Scientist: The target is bacterial dTDP-4-dehydrorhamnose 3,5-epimerase: MSFTFTPYGGIDGLLLVEGPAFPDERGSFMESFRADEWSAAGLPTLVQDNLSRSHRGALRGLHFQKSPRAIGKLVRCARGRIFDAAVDLRRGSPTYLKWASIELDDRGNRMFWIPAGFAHGFLALSPEADVFYKVTGHWSPGVDAGVRWNDPDIGVRWPDLGAPPILSAKDAALPALADCGADVPF

The starting minibinder is: NFELTEADFEGLSPEERMILILQRMILMLYREAFKAGRTLTPEEKARLRALNRMIQELQDAMQ

Structure prediction before any mutation:
């Protein structure tokens, strides 16, 4: 297989996904996704692609969708550099509330697989950052949820960029974990 | 605890109930490998593939 799928962050289900890249004097060509290799790895079908564009210091998250409609995400940075974070919200998981992070950039063919049951967020580290991600389910009204980016019980260590992160009004108002109650995905 | 109760099923359609069960089976698969200090075996990866396929089929049927 030309793609590799490596357990990541000490949290079962998270994968570092690396695809082939072919650099030359013009730049590089990359295979960004192969459905046959994805399926052979046992991973769920990806059905929707999303693109976001962010300025340095923008923080989006921490987002999840409620069970049973929770989704997985395959995340890449198509332009720039991001700090990408995943938080294990699977009740009964031995790593419940543990988190892992990875820096993704536009020079490597590296992606972060975040299965259903995790909250996801990212911080844009470059002046511009394009995040392209594939998801296992179509967006549905009423199933989106989130937990505060700086929740003290989770404790994600976001890079300090010398200013507070820029959040949407919605993300700034997300509840602390203690206030999420039955909205946690599992 | 990861065990499903009657309250967890309340308000769910038959398809949604099955998806919840399948998602818990996936979690159990990972939990067993974690307790053993190992990654998934080829047999466990095949089971994961089958579970994910079943979830996808149920999600498609809910359209």
């Amino acid at each position: 297989m030309s793609f590799t799928f490596t357990p990541y962050g000490g949290i079962d289900g998270l994968l570092l996904v690396e695809g082939p890249a072919f650099p030359d004097e013009r730049g590089s060509f990359m295979e960004s996704f192969r459905a046959d290799e994805w399926s052979a790895a046992g991973l769920p079908t990806l059905v929707q692609d999303n693109l976001s564009r962010s300025h340095r210091g923008a923080l989006r998250g921490l987002h999840f969708q409620k069970s049973p409609r929770a989704i997985g995400k395959l995340v890449r940075c198509a332009r720039g550099r991001i700090f990408d974070a995943a938080v294990d919200l699977r009740r009964g998981s031995p790593t419940y509330l543990k988190w892992a992070s990875i820096e993704l950039d536009d020079r490597g063919n590296r992606m972060f697989w975040i299965p259903a049951g995790f909250a996801h967020g990212f911080l844009a580290l470059s002046p511009e950052a394009d995040v392209f991600y594939k998801v296992t389910g179509h967006w549905s009204p009423g199933v989106d949820a989130g937990v505060r980016w700086n929740d003290p019980d989770i404790g994600v260590r976001w890079p300090d960029l010398g200013a507070p992160p820029i959040l949407s009004a919605k993300d700034a108002a997300l509840p602390a974990l203690a206030d999420c109650g039955a909205d946690v995905p599992f | 605890n990861f065990e499903l109760t009657e309250a967890d099923f309340e308000g769910l359609s038959p398809e949604e109930r099955m998806i919840l069960i399948l998602q818990r089976m996936i979690l159990m698969l990972y939990r067993e490998a974690f307790k053993a200090g190992r990654t998934l075996t080829p047999e466990e990866k095949a089971r994961l593939r089958a579970l994910n396929r079943m979830i996808q089929e149920l999600q498609d049927a809910m359209q």

Every structure and binding outcome we discuss is a computed prediction, not a measurement.

Is the binder variant with R24M, K45L and Q63G an upgrade?

Colleague: No, it's predicted to be a large downgrade. In the starting design, our current lead, Arg24 on helix 1 hydrogen-bonds to the backbone of target Arg91, despite their like charges, and rests against target Phe186. Methionine can't make that bond, and the variant has no reliable placement. Binder Lys45 on helix 2 and terminal Gln63 have little or no contact, but their mutations may contribute too.

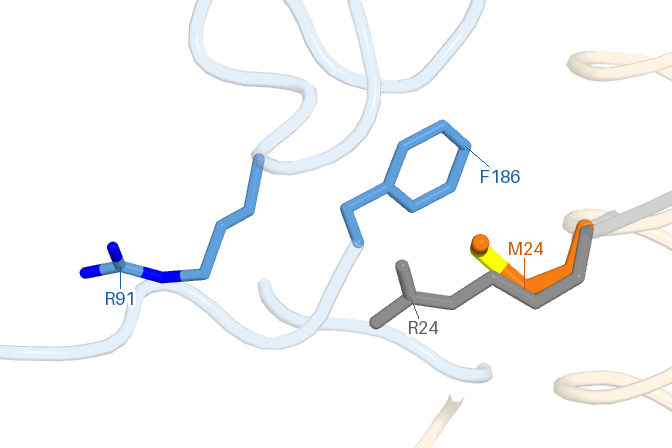
R24M near target Arg91 and Phe186, with the old side chain gray, the new one orange and target residues blue. These views use one predicted model apiece and draw its polar contacts as dashes; the text follows the consensus of the predictions, so the two can differ.

Scientist: Do Q23F, N52H and M62L make a tighter or a looser binder than the current lead?

Colleague: Much looser, by prediction. On helix 1, binder Gln23 hydrogen-bonds to target Ser67 and the Pro68 backbone. On helix 2, Asn52 bonds to the backbone of target Gly42, while Met62 only grazes the target. No clear binding mode emerges, perhaps because the bulkier rings fit these polar sites poorly.

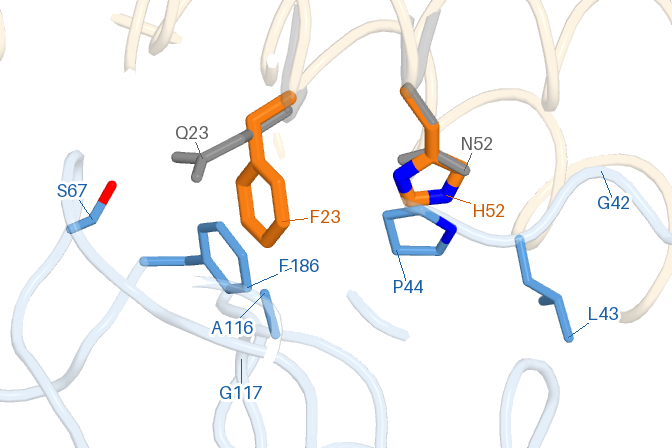
Q23F and N52H overlaid on the lead's pose, near target Ser67, Phe186, Gly42 and Pro44.

Scientist: Can the F2N, L40P and Q59E variant out-bind the lead?

Colleague: No, it's predicted to fall short. Binder Phe2, in the opening loop, lies against target Gly92, whereas Leu40 between the helices and Gln59 on helix 2 hardly engage. The variant's placement is uncertain, and these contacts don't single out a cause.

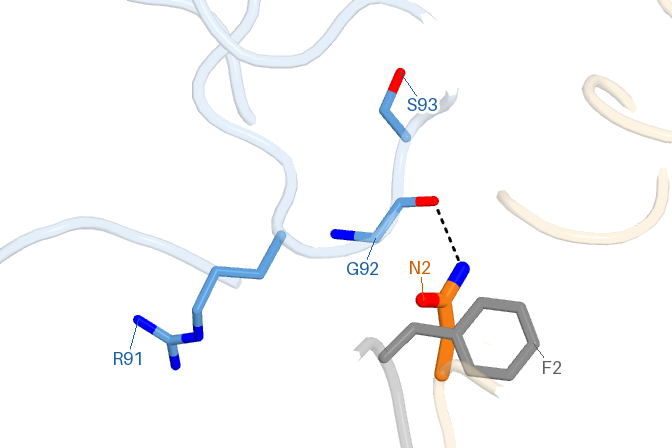
F2N beside target Arg91, Gly92 and Ser93.

Scientist: Do F34L, Q56L and Q59W reduce binding?

Colleague: Yes, predicted binding drops sharply. Binder Phe34 on helix 1 covers target Asp12 and Pro94, and leucine offers less surface. The helix 2 glutamines skim target Thr136, where greasy replacements may be unwelcome. That is inference, since the new contacts are unresolved.

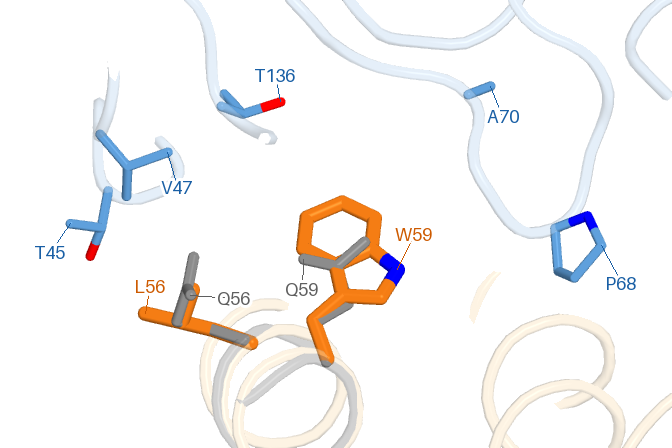
Q59W and Q56L overlaid on the lead's pose, near target Thr45, Val47, Pro68 and Thr136.

Scientist: Do L48I, R49M and Q56M weaken or strengthen the association?

Colleague: They greatly weaken the modelled association. All sit on helix 2, where binder Arg49 hydrogen-bonds to the backbone of target Ser39 and Ala40. Methionine has no donor for those carbonyls, which may be why no dependable complex appears. The other two positions touch only lightly in the lead.

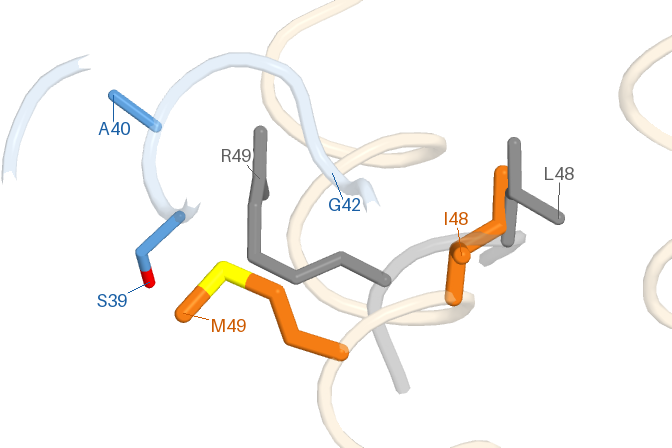
R49M and L48I beside target Ser39, Ala40 and Gly42.

Scientist: Are Q23R, K45R and L48M an upgrade?

Colleague: No, a predicted downgrade, with no settled placement. A long, charged arginine may fit badly where binder Gln23 meets target Ser67 and Pro68, especially with target Arg69 nearby. Binder Lys45 and Leu48 merely brush target Gly42.

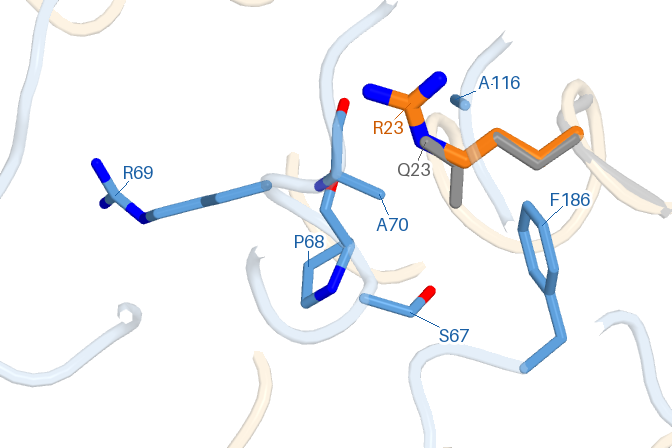
Q23R overlaid on the lead's pose, near target Ser67, Pro68, Arg69 and Phe186.

Scientist: With F2L, D8S and Y30E, is binding tighter or looser?

Colleague: It's computed to be far looser. Serine can't keep the salt bridge from binder Asp8, in the opening loop, to target Arg91. Binder Tyr30 on helix 1 leans on target Asp12 and Gly13, so glutamate there would put one acid beside another. Both could hurt, though the new arrangement is too uncertain to tell.

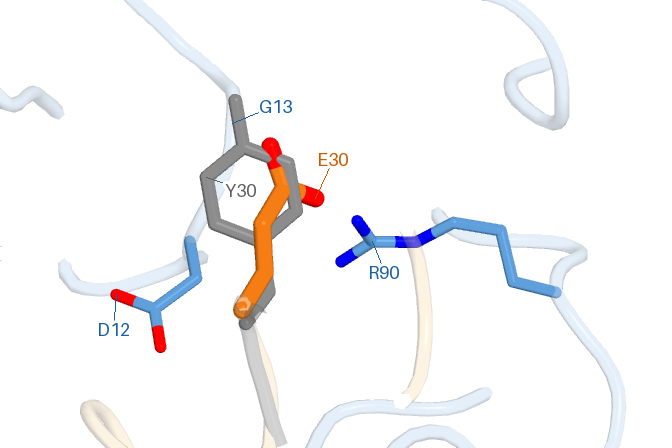
Y30E overlaid on the lead's pose, near target Asp12, Gly13 and Arg90.

Scientist: Can N1G, L20K and R49D beat the current lead?

Colleague: No, predicted binding falls far short, without a convincing fit. Aspartate at binder position 49 would offer negative charge to the target carbonyls that arginine bonds with. Binder Asn1 and Leu20 make only glancing contact, although a charge at position 20 might also disturb helix 1 packing.

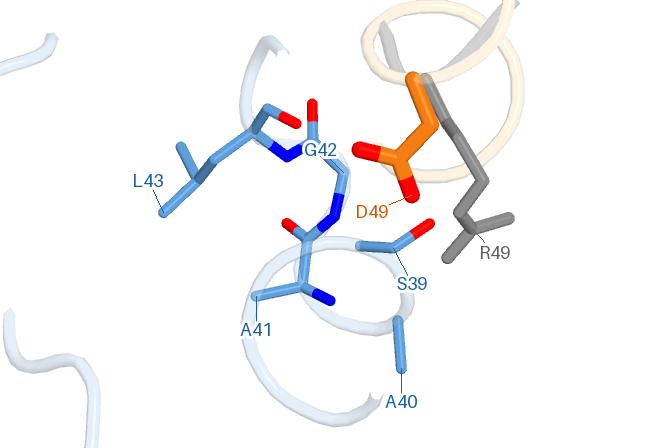
R49D overlaid on the lead's pose, near target Ser39, Ala40 and Gly42.

Scientist: Does the F2Y, F34L and Q56K variant lose binding?

Colleague: Yes, it's expected to bind less well, and its contacts can't be assigned. Binder Phe34 again gives up its ring over target Asp12 and Pro94. That repetition suggests the ring matters, but neither variant isolates it.

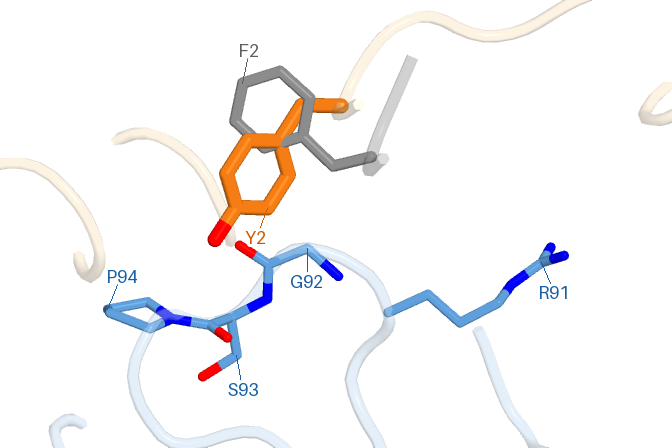
F2Y overlaid on the lead's pose, near target Gly92, Ser93 and Pro94.

Scientist: Do Q23H, L27N and R31A weaken or strengthen the association?

Colleague: They strengthen it in the prediction, making this the current lead. All three lie on binder helix 1. His23 gives up glutamine's hydrogen bonds and nestles against target Ala116 and Phe186. Leu27 lay against target Arg90 and Ser93; Asn27 keeps the Arg90 contact and hydrogen-bonds to the target's Phe186 backbone. Arg31 rested on target Pro94, whereas Ala31 bonds through its backbone to target Asp12. Binder Phe2 also picks up target Ser93. A smaller side chain at 31 may let the helix settle closer, but the credit belongs to the set.

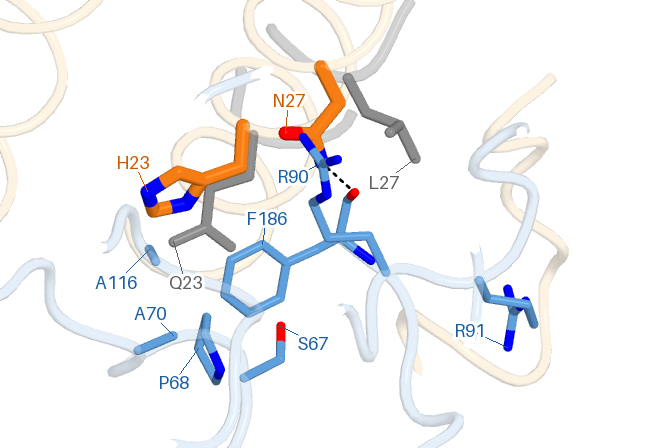
Q23H and L27N among target Ser67, Arg90, Ala116 and Phe186.

Scientist: Is adding E3A, A31P and F34P to that lead an upgrade?

Colleague: No, a severe predicted downgrade, with no trustworthy placement. Proline lacks a backbone amide hydrogen, so two of them probably distort helix 1 where binder Ala31 bonds to target Asp12 and Phe34 covers target Gly10, Asp12, Pro94 and Thr95. Binder Glu3, in the opening loop, scarcely reaches the target.

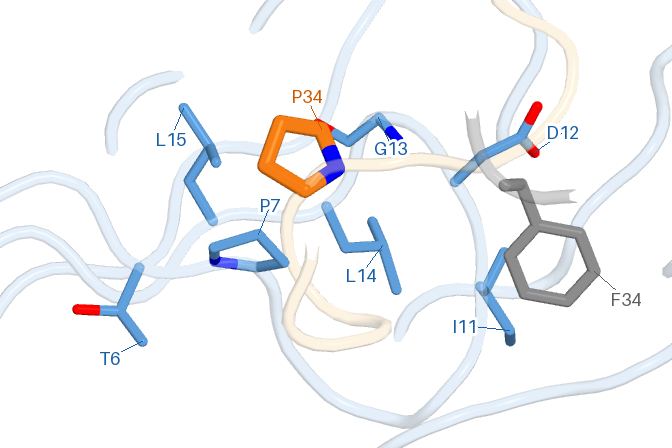
F34P overlaid on the lead's pose, near target Ile11, Asp12 and Gly13.

Scientist: Is the F2L, K45V and N52S variant tighter or looser?

Colleague: Far looser, as modelled. Binder Asn52 bonds to the target's Gly42 backbone and sits against its Pro44, and serine may be too short to do both. With the new contacts unclear, losing binder Phe2's fit on target Gly92 and Ser93, or putting valine in a helix, could also matter.

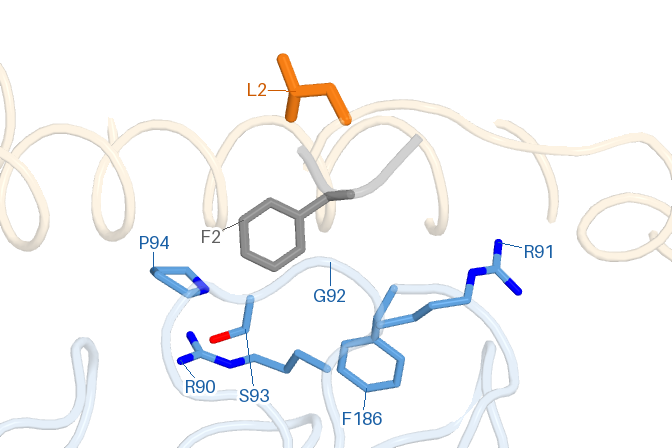
F2L overlaid on the lead's pose, near target Arg91, Gly92 and Ser93.

Scientist: Can the L12W, L20Y and L48E variant out-bind the lead?

Colleague: No, it's predicted to fall well short and finds no definite position. Binder Leu12, in the loop before helix 1, contacts target Pro68, and Leu48 now rests on target Gly42. Large rings at 12 and 20 may crowd the interface, while glutamate at 48 puts charge into a packing contact.

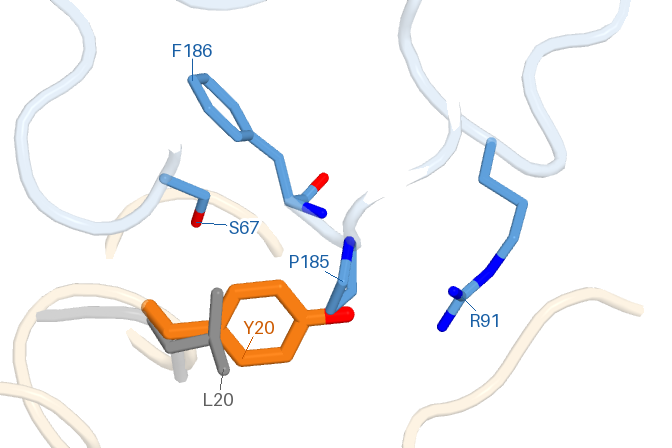
L20Y overlaid on the lead's pose, near target Ser67, Pro185 and Phe186.

Scientist: Do E16L, N27L and A31L reduce binding?

Colleague: Yes, computed binding falls steeply, and the geometry becomes doubtful. On helix 1, leucines can't reproduce binder Glu16's salt bridge to target Arg69 or Asn27's bond to target Phe186. Leu31 may also be too bulky for the close approach to target Asp12.

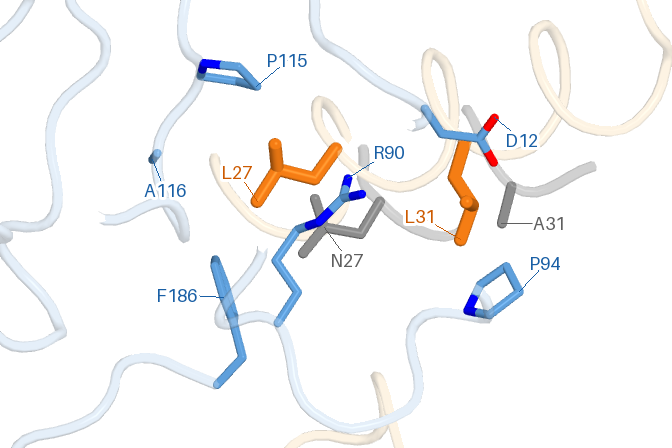
N27L and A31L among target Asp12, Arg90, Pro94 and Phe186.

Scientist: Do N1S, F2K and Y30H weaken or strengthen the association?

Colleague: They greatly strengthen the predicted association, and this becomes the current lead. Yet all three binder positions lose contact. Ser1 drops Asn1's backbone bond to target Gly92, Lys2 only grazes that glycine where Phe2 lay against it, and His30 just brushes target Asp12, which Tyr30 covered along with Gly13.

The gains are elsewhere: binder Asn27 hydrogen-bonds to target Arg90, Phe34 reaches target Ile11, and Lys35 meets target Pro94, although Arg49 loses its bond to target Ser39. Trimming bulky edge residues may let helix 1 seat better, but no single mutation can be credited.

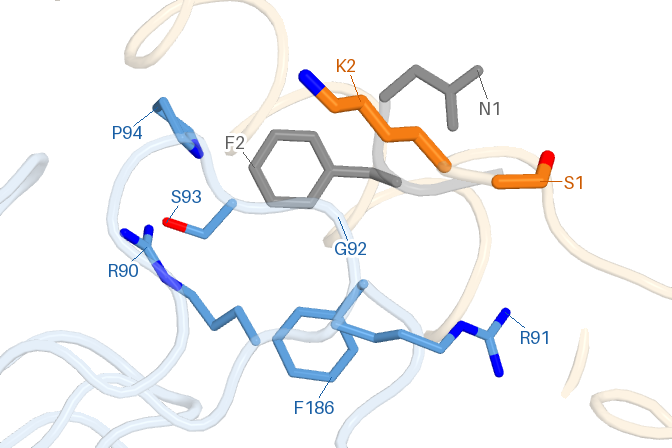
F2K and N1S near target Arg91, Gly92 and Ser93.

Scientist: Are E16F, N27T and Q56M an upgrade on that?

Colleague: No, a large predicted downgrade, lacking a credible bound arrangement. Phenylalanine removes binder Glu16's charge pairing with target Arg69. Threonine is polar, but perhaps too short to bridge target Arg90 and Phe186 as binder Asn27 does. Positions 16 and 27 again change together, so their effects can't be separated.

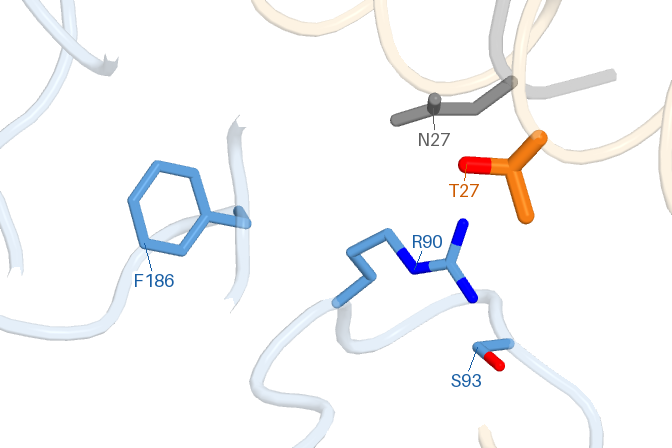
N27T beside target Arg90, Ser93 and Phe186.

Scientist: Do S1Y, I19M and R49H give a tighter or a looser binder?

Colleague: Looser, according to the prediction. Binder Tyr1 reaches target Gly92, Ser93 and Phe186, where Ser1 had no lasting contact. Met19 on helix 1 keeps isoleucine's contact with target Pro68, and Gln59 gains a bond to the target's Thr136 backbone. His49 bonds to target Ser39 but loses arginine's bond to the target's Ala40 backbone. That loss may matter, though the contacts don't clearly explain the decline.

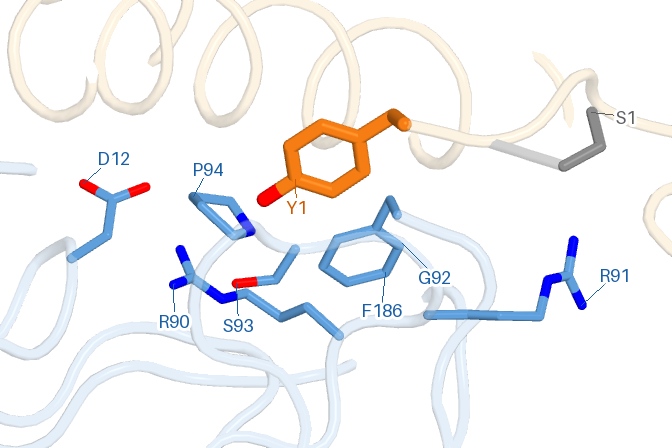
S1Y near target Gly92, Ser93 and Phe186, with the lead overlaid on the variant's pose.

Scientist: Which design comes out best overall?

Colleague: The one carrying Q23H, L27N and R31A plus N1S, F2K and Y30H, predicted to bind far better than the start, with a confidently modelled interface: SKELTEADFEGLSPEERMILILHRMINMLHAEAFKAGRTLTPEEKARLRALNRMIQELQDAMQ

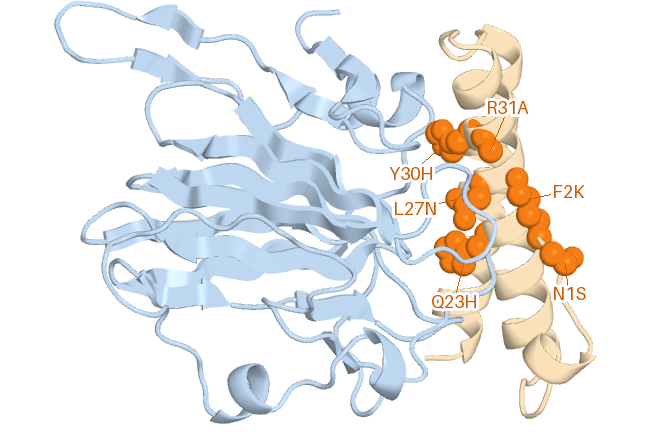
The final complex, with the target pale blue, the binder pale orange and side chains that differ from the start as orange spheres.

Scientist: So what does this target want from a binder?

Colleague: The predictions favor nonpolar packing on its loops, held by a few precise polar contacts. Binder Leu12 and Ile19 cover target Pro68; Leu4 and Leu20 meet target Pro185; and Leu20, His23 and Arg24 gather around target Phe186. A small Ala31, an aromatic Phe34 and Lys35 sit against target Pro94.

They also favor acids at binder positions 8 and 16, facing target Arg91 and Arg69, and asparagine at 27, linking target Arg90 and Phe186. On helix 2, Arg49 and Asn52 supply hydrogen bonds to the target backbone at Ala40 and Gly42, with Leu48 alongside.

Because the mutations come in groups, each preference is an inference. Still, the predictions argue against stripping out those polar groups, putting prolines in helix 1, shrinking Phe34, or placing acids at binder positions 30, 48 or 49. They also favor a light touch at the binder's first two residues, where more contact doesn't go with better predicted binding.